The target was a polyketide cyclase from Devosia. Its binding site combined a largely hydrophobic patch of strand residues, neighbouring loops, and a helix bearing a tryptophan and several acidic side chains.

Target sequence: MLEPHAIETYIDKPVTEVYRFLASPWNYPRWAAINAATFRQIGPLEWAGDTEFGPRIVRFSPPNGEGILDHAVYKAGEEPVMMPLRVTVDGNRTLVTFVFYRRPGMDDEQLASALEWIRTDFTALKSLLEV

Starting nanobody sequence: QVQLVESGGGSVQAGGSLRLSCAASGRISSSNPMAWFRQAPGKERENVAVIKGSDGTAYYAESVKGRFTISRDNAKNTVYLQMNSLKPEDTAVYYCAAEGYDYFTTGDGWIYAYWGQGTQVTVSS

Structure prediction before any mutation:
């Protein structure tokens, strides 16, 4: 079982507003590193687009009332990578929680660097949503 | 956005020295591996030197070991390539590159995603 690491970000907005924004695939390029000009729907929950790391397919969670924003990301022909993402109420604000699992063979320095990289993405997300 | 801006290129006679600089902006920090690549006319781009991690561990292509030194100034967010004992074979466009982390993979996600526009180095005999 791979070691889990939670990355948490508080957004000073109501959870319903944060969920609505993050759940829409049309908003995904605004907060994920995917090229908006290439991002297009290819199935009921599947969208394709180009990233700085190559093309990806994203499978979104269906709309729900549970704050579930899990999505799977994959290259064509490879196994999906799950992005466990949730929003929950924290008083008058929203807690966004992402779980990153240590990859096989990743030492502690590589893990710390990866977590720092990901935290920067969530700091940027916070800034985007609090405008 | 990440931007990488190279400087310090130019023309030099064989045996001379040049120091290349790469100023990084955006999310690149001392924990991100950075590297120098070069591409001579008609050849494939090749890795020249890499600086990794907070400890500054450096790796070099065999063809430049003992002549080139990569270093990092974390306060300036700048990486350097000191090139000594230059040879005509070192003539190339030199590119600065930085890794980003692709966490959409279960394997090694560190990929050179960010590149400068390059700086020309010309070594005449």
């Amino acid at each position: 079982m791979l070691e889990p690491h939670a990355i948490e970000t508080y957004i000073d907005k109501p959870v319903t507003e944060v969920y609505r924004f993050l759940a829409s695939p049309w908003n995904y390029p605004r907060w994920a590193a995917i090229n908006a000009a290439t991002f297009r729907q290819i199935g009921p929950l599947e969208w394709a687009g180009d990233t700085e790391f190559g093309p990806r397919i994203v499978r979104f969670s269906p709309p729900n009332g549970e704050g579930i924003l899990d999505h799977a990301v994959y290259k064509a022909g490879e196994e999906p990578v799950m992005m466990p993402l949730r929003v929950t109420v924290d008083g008058n604000r929203t807690l966004v929680t992402f779980v990153f699992y240590r990859r096989p063979g990743m030492d502690d320095e590589q893990l710390a660097s990866a977590l720092e990289w990901i935290r920067t993405d969530f700091t940027a997300l916070k800034s985007l949503l609090e405008v | 956005q990440v931007q990488l801006v190279e400087s310090g290129g130019g023309s030099v006679q064989a045996g001379g020295s040049l120091r290349l600089s790469c100023a990084a902006s955006g999310r690149i920090s001392s924990s991100n591996p950075m590297a120098w690549f070069r591409q001579a006319p008609g050849k494939e781009r090749e890795n020249v030197a890499v600086i990794k991690g907070s400890d500054g561990t450096a790796y070099y292509a065999e063809s430049v070991k003992g002549r080139f030194t990569i270093s990092r100034d974390n306060a300036k967010n700048t990486v350097y390539l000191q090139m000594n004992s230059l040879k005509p074979e070192d003539t190339a466009v030199y590119y600065c590159a930085a890794e980003g982390y692709d966490y959409f993979t279960t394997g090694d996600g560190w990929i050179y995603a960010y590149w400068g526009q390059g700086t020309q180095v010309t070594v005449s005999s």

All structures and binding effects here were computed, and only experiments could confirm them. Residues are numbered sequentially along each chain, not by an antibody scheme.

At the start, the binder relied mainly on CDR3, whose Tyr101, Tyr103 and Phe104 covered the target's hydrophobic surface. From CDR1, Arg27 reached target Trp117 and Asp121.

## Trial 1

S54Y, Y101F, F104L and A113W together made the modelled interaction far weaker. Binder Tyr101 had lain against target Phe100, Met106, Ala114 and Trp117, and binder Ala113 against target Phe53. A bulky tryptophan may have crowded the latter contact, but the variant could not be placed reliably, so the cause remained open.

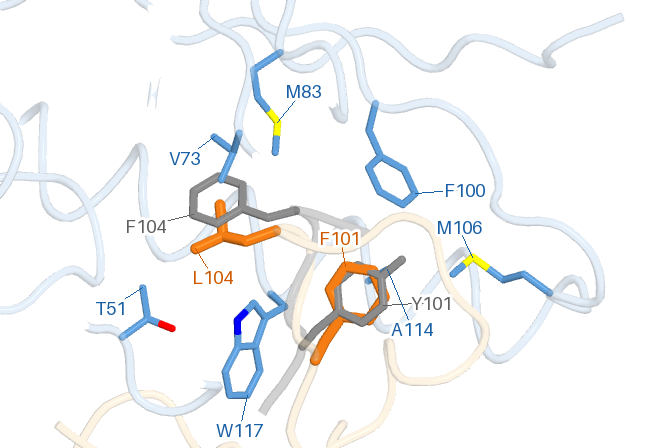
Y101F and F104L near target Val73, Met83 and Trp117, with old side chains gray, new ones orange and target residues blue. Here and below, any dashes link polar atoms that lie close in one sampled model; the text follows the consensus of the predictions, so the two can differ.

## Trial 2

With S29L, D102P, F104Y and Y114N, the modelled interface deteriorated sharply. In the starting design, Asp102 formed a salt bridge with target Arg56, and Tyr114 hydrogen-bonded to target Glu52. Proline removed the charge and probably constrained CDR3, although no dependable complex emerged to show this.

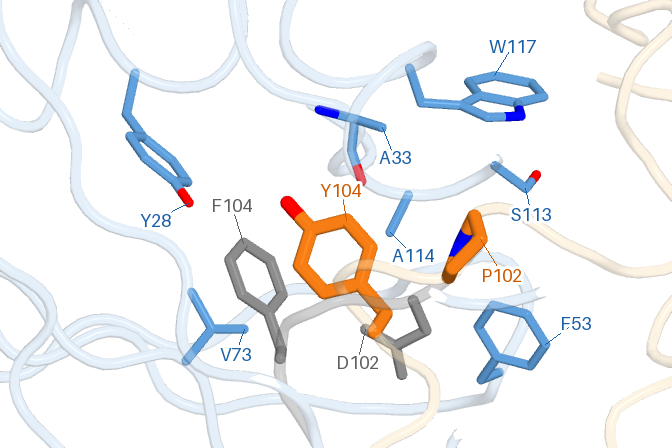
F104Y and D102P near target Tyr28, Phe53 and Val73.

## Trial 3

S31N, Y101F, F104N and T105S left the modelled interaction about as strong as before, and were not kept. Binder Phe101 preserved the tyrosine's packing, while Asn104 held target Val73 but lost Met83. Elsewhere, binder Tyr103 lost some packing and Asp108 gained a hydrogen bond to target Gln110, so gains and losses may have balanced.

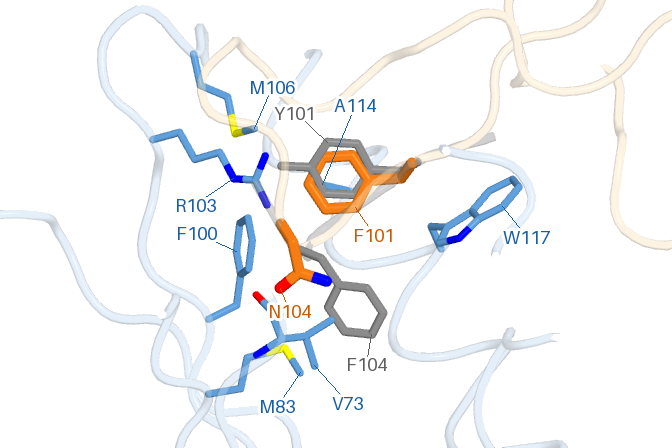
Y101F and F104N among target Val73, Met83, Phe100 and Trp117.

## Trial 4

The single change Y114L made the modelled interaction much weaker. This CDR3 tyrosine had rested on target Glu52 and Trp117 and hydrogen-bonded to the glutamate. Leucine made no lasting contact, and the binder shifted, losing the hydrogen bond from its Arg27 to the backbone of target Trp117. The ring and hydroxyl probably helped fix the binder's orientation.

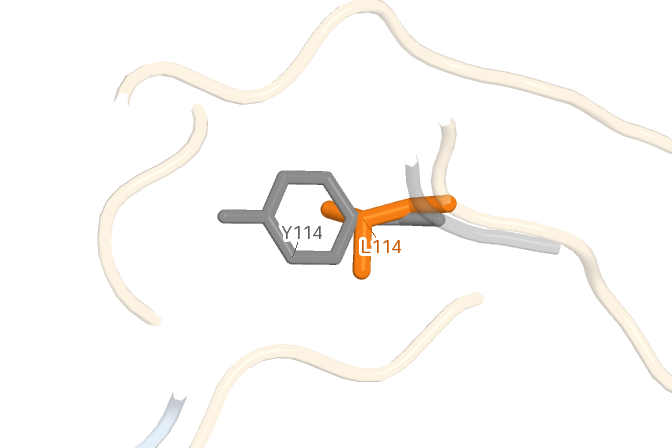
Y114L, with the two binders superimposed.

## Trial 5

After R27N, E99Y, D102P and T106I, the modelled interface deteriorated greatly, leaving no trustworthy binding mode. Binder Glu99 and Thr106 had only grazed the target, whereas Arg27 and Asp102 had formed salt bridges with target Asp121 and Arg56. Losing both charge pairs was a plausible cause, though neither was tested alone.

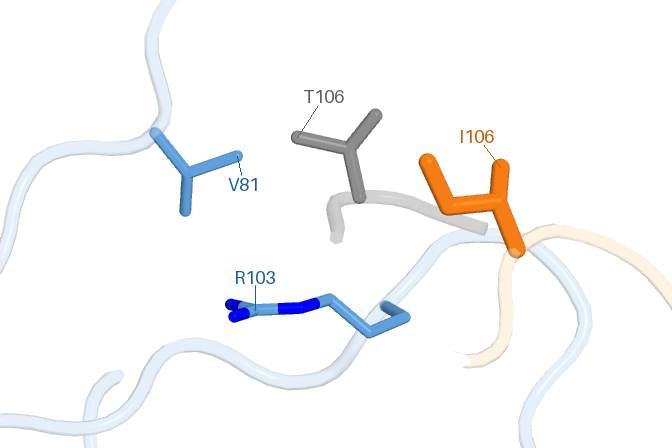
T106I beside target Val81 and Arg103, with the variant overlaid on the earlier pose.

## Trial 6

S29N, Y101V, D102Y and Y114N gave a far weaker modelled interaction. The binder lost two aromatic rings that had touched target Trp117, along with the carboxylate paired with target Arg56. Valine and asparagine were perhaps too short to replace the tyrosines, but the variant's position was too uncertain to tell.

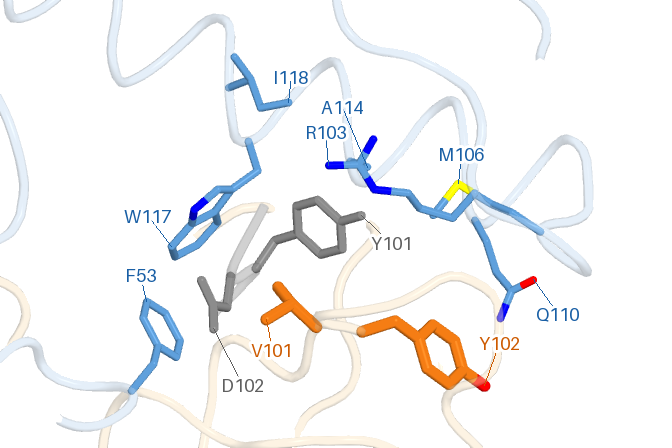
Y101V and D102Y near target Phe53, Met106 and Trp117, overlaid on the earlier pose.

## Trial 7

Combining D102P, F104R, I111M and Y114K made the modelled interface deteriorate severely, and no reliable placement was found. These CDR3 changes put positive charges where rings had covered target Val73, Met83 and Trp117, probably a poor match for nonpolar surfaces. The starting design remained the running best.

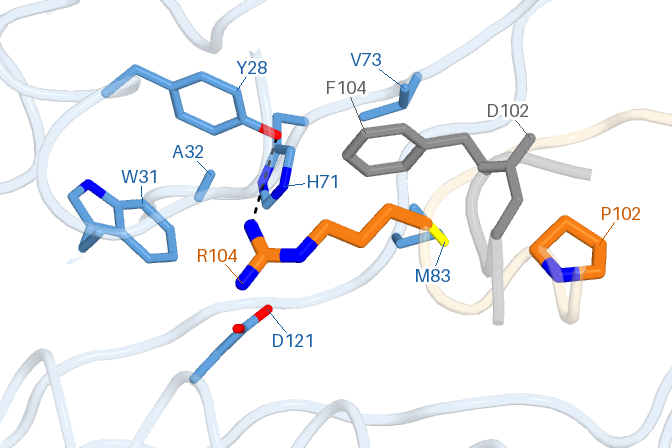
F104R and D102P near target Tyr28, Val73 and Met83.

## Trial 8

With G53H, S54R, F104Y and T105S, the modelled interface improved, and this variant became the running best. In CDR2, His53 reached target Glu109, Gln110 and Ser113, where glycine had made no steady contact, and Arg54 brushed the same acidic helix. In CDR3, Tyr104 kept the packing against target Val73 and Met83 and added a hydrogen bond to target Tyr28, while Ser105 lacked the earlier backbone bond to target Arg103.

Binder Ser31, Asp108 and Trp110 also gained hydrogen bonds to the helix. Broader coverage may explain the gain, but no single change could be credited.

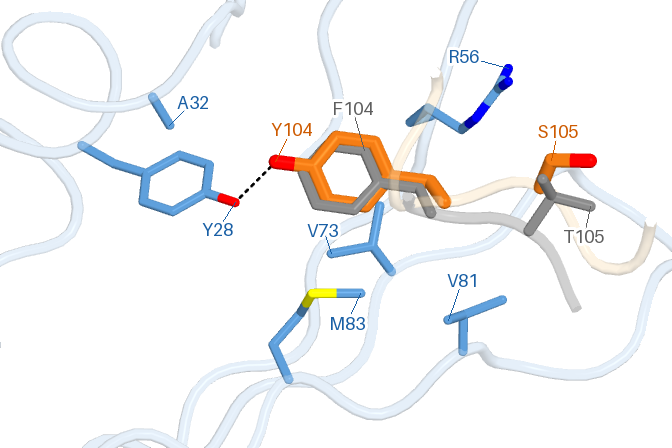
F104Y and T105S near target Tyr28, Val73, Val81 and Met83.

## Trial 9

Y103R alone made the modelled interaction far weaker than that of the new running best. Binder Tyr103 had nestled among target Met83, Phe98, Trp117 and Ile118 while hydrogen-bonding to Asp121. Arginine could in principle pair with that aspartate, yet no credible complex resulted. The hydrophobic surroundings probably disfavored a flexible, charged side chain.

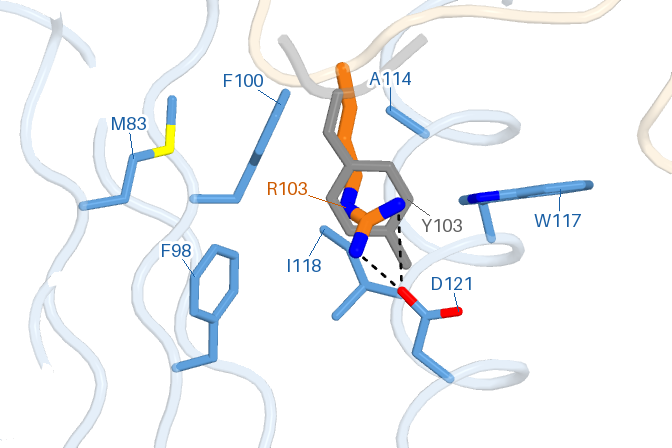
Y103R among target Met83, Phe98, Trp117, Ile118 and Asp121.

## Trial 10

Under R27S, I28G, Y101E and D108K, the modelled interface deteriorated. The binder docked differently: its positions 27, 28 and 101 all left target Trp117, and its Lys108 met target Trp26, whereas the aspartate had bonded to target Gln110. Stripping away the side chains around Trp117 may have released the original arrangement.

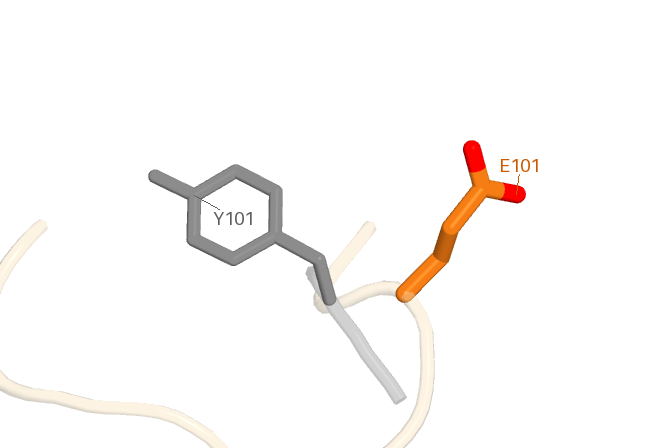
Y101E, shown with the binders superimposed.

## Trial 11

R54T made the modelled interaction weaker. Binder Arg54 had only skimmed target Glu109, Ala112, Ser113 and Glu116, while threonine packed against Glu109 and hydrogen-bonded to it. Direct contacts therefore did not explain the result. Arginine's positive charge may have mattered more, since attraction to nearby glutamates needs no tight contact.

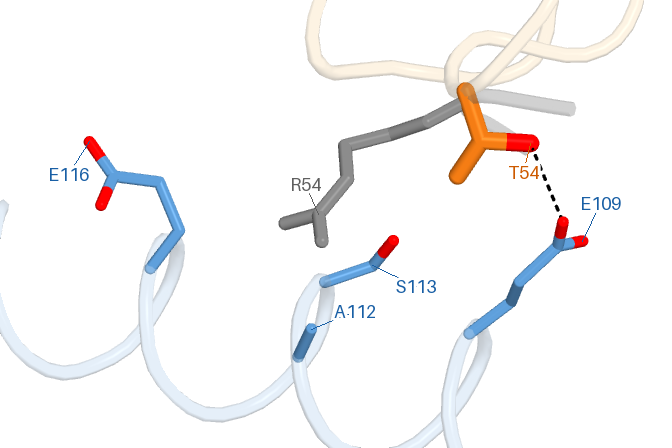
R54T beside target Glu109, Ala112, Ser113 and Glu116.

## Trial 12

With D55K, the modelled interaction got stronger, and the change was carried into the running best. Both aspartate and lysine at this CDR2 position lay against target Glu109. The partner stayed the same, so the likely explanation was electrostatic: repulsion between two acids gave way to attraction between opposite charges.

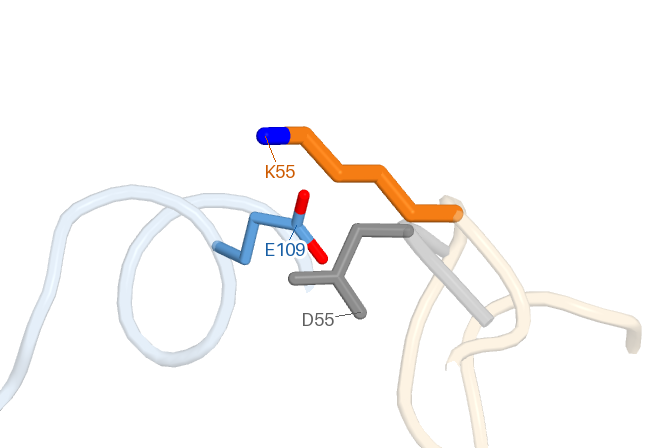
D55K beside target Glu109.

## Trial 13

Y104R caused the modelled interface to deteriorate. The binder's arginine still touched target Val73 and Met83, but exchanged the hydrogen bond to target Tyr28 for one to the backbone of target Ala33. Contacts along the helix also rearranged. Since neutral asparagine had been tolerated alongside other changes in trial 3, a charge on this nonpolar patch may have cost more than the missing ring.

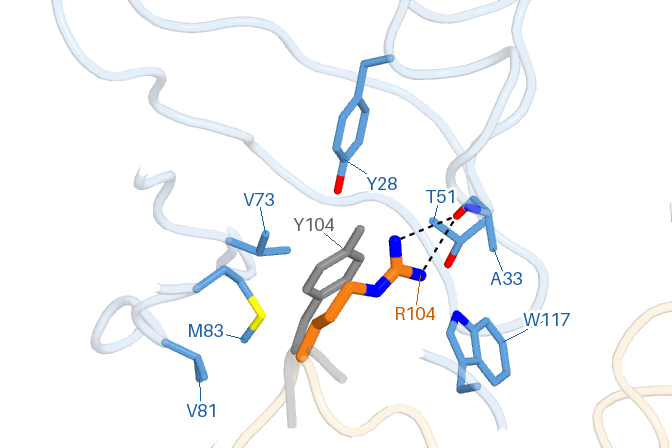
Y104R near target Tyr28, Ala33, Val73 and Met83.

## Trial 14

Y103F left the modelled interaction much weaker. The binder's phenylalanine retained target Met83 and Ile118 and the backbone bond to target Arg103, but lost the hydrogen bond to target Asp121 and the packing against Phe98 and Trp117. Only a hydroxyl had been removed, suggesting that it both satisfied the aspartate and held the ring in place.

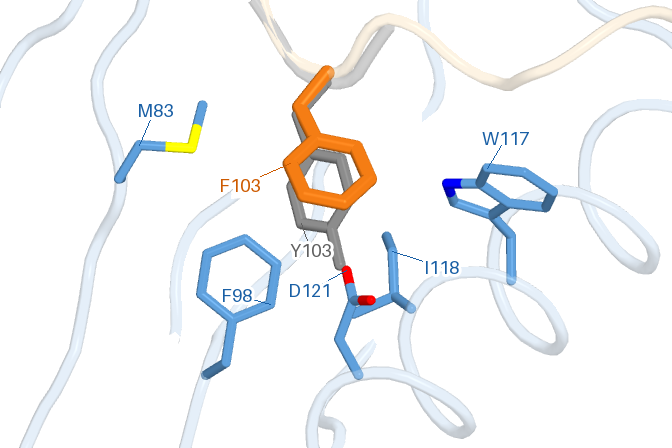
Y103F among target Met83, Phe98, Trp117, Ile118 and Asp121.

## Trial 15

S31N, H53G, K55G and W110Y made the modelled interface deteriorate steeply, with no well-defined complex. The four original binder residues had all touched the target helix between Glu109 and Glu116. Two glycines removed side-chain contacts and may have loosened CDR2, though their effects could not be separated from the others.

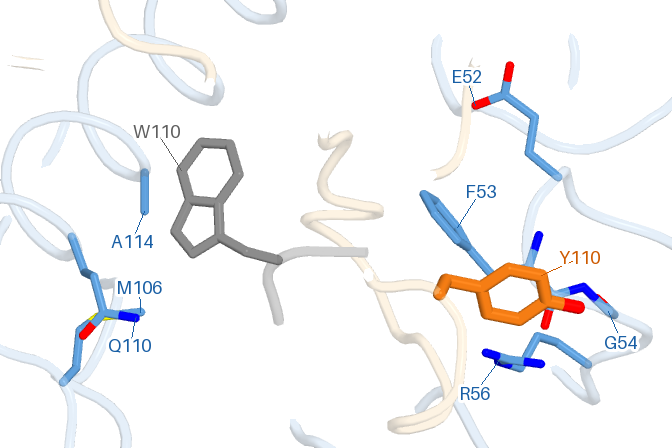
W110Y near target Met106, Gln110 and Ala114, overlaid on the earlier pose.

## Trial 16

Following H53G, R54S, Y101F and W110Y, the modelled interaction got weaker. Binder Phe101 kept the tyrosine's contacts, and Tyr110 hydrogen-bonded to the helix backbone. However, the bond from binder His53 to target Ser113 disappeared, as did the salt bridge that binder Arg54 had by then formed with target Glu116. Binder Ser31 also lost its contacts. These losses apparently outweighed the new bonds.

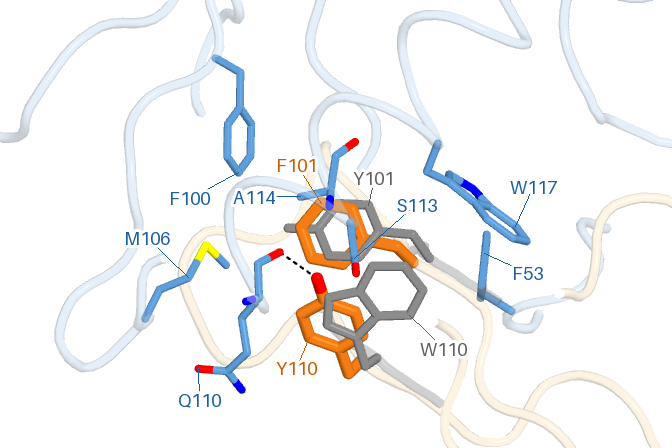
Y101F and W110Y near target Phe100, Gln110, Ala114 and Trp117.

## What the predictions favor

The overall best design came from trial 12 and carried G53H, S54R, D55K, F104Y and T105S. Its modelled interaction was far stronger than the starting design's, and its interface was predicted with moderate confidence.

Final sequence: QVQLVESGGGSVQAGGSLRLSCAASGRISSSNPMAWFRQAPGKERENVAVIKHRKGTAYYAESVKGRFTISRDNAKNTVYLQMNSLKPEDTAVYYCAAEGYDYYSTGDGWIYAYWGQGTQVTVSS

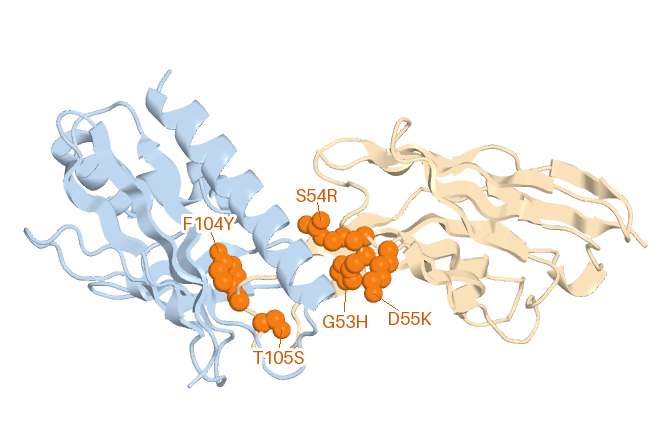
The final complex, with the target pale blue, the binder pale orange and side chains that differ from the start as orange spheres.

The predictions favor an aromatic CDR3 whose tyrosines combine packing with hydrogen bonding: Tyr103 with target Asp121, Tyr114 with target Glu52, and Tyr104 with target Tyr28. Single changes supported all three, most strongly the first two. Combined changes gave less direct support for an aromatic ring at binder position 101, and for binder Arg27 and Asp102 as partners of target Asp121 and Arg56.

Facing the target's acidic helix, the predictions favor positive side chains at binder positions 54 and 55, probably helped by the binder's His53, Ser31 and Trp110. They disfavor an acid at binder position 55, arginine at 103 or 104, leucine at 114, and loss of the Tyr103 hydroxyl.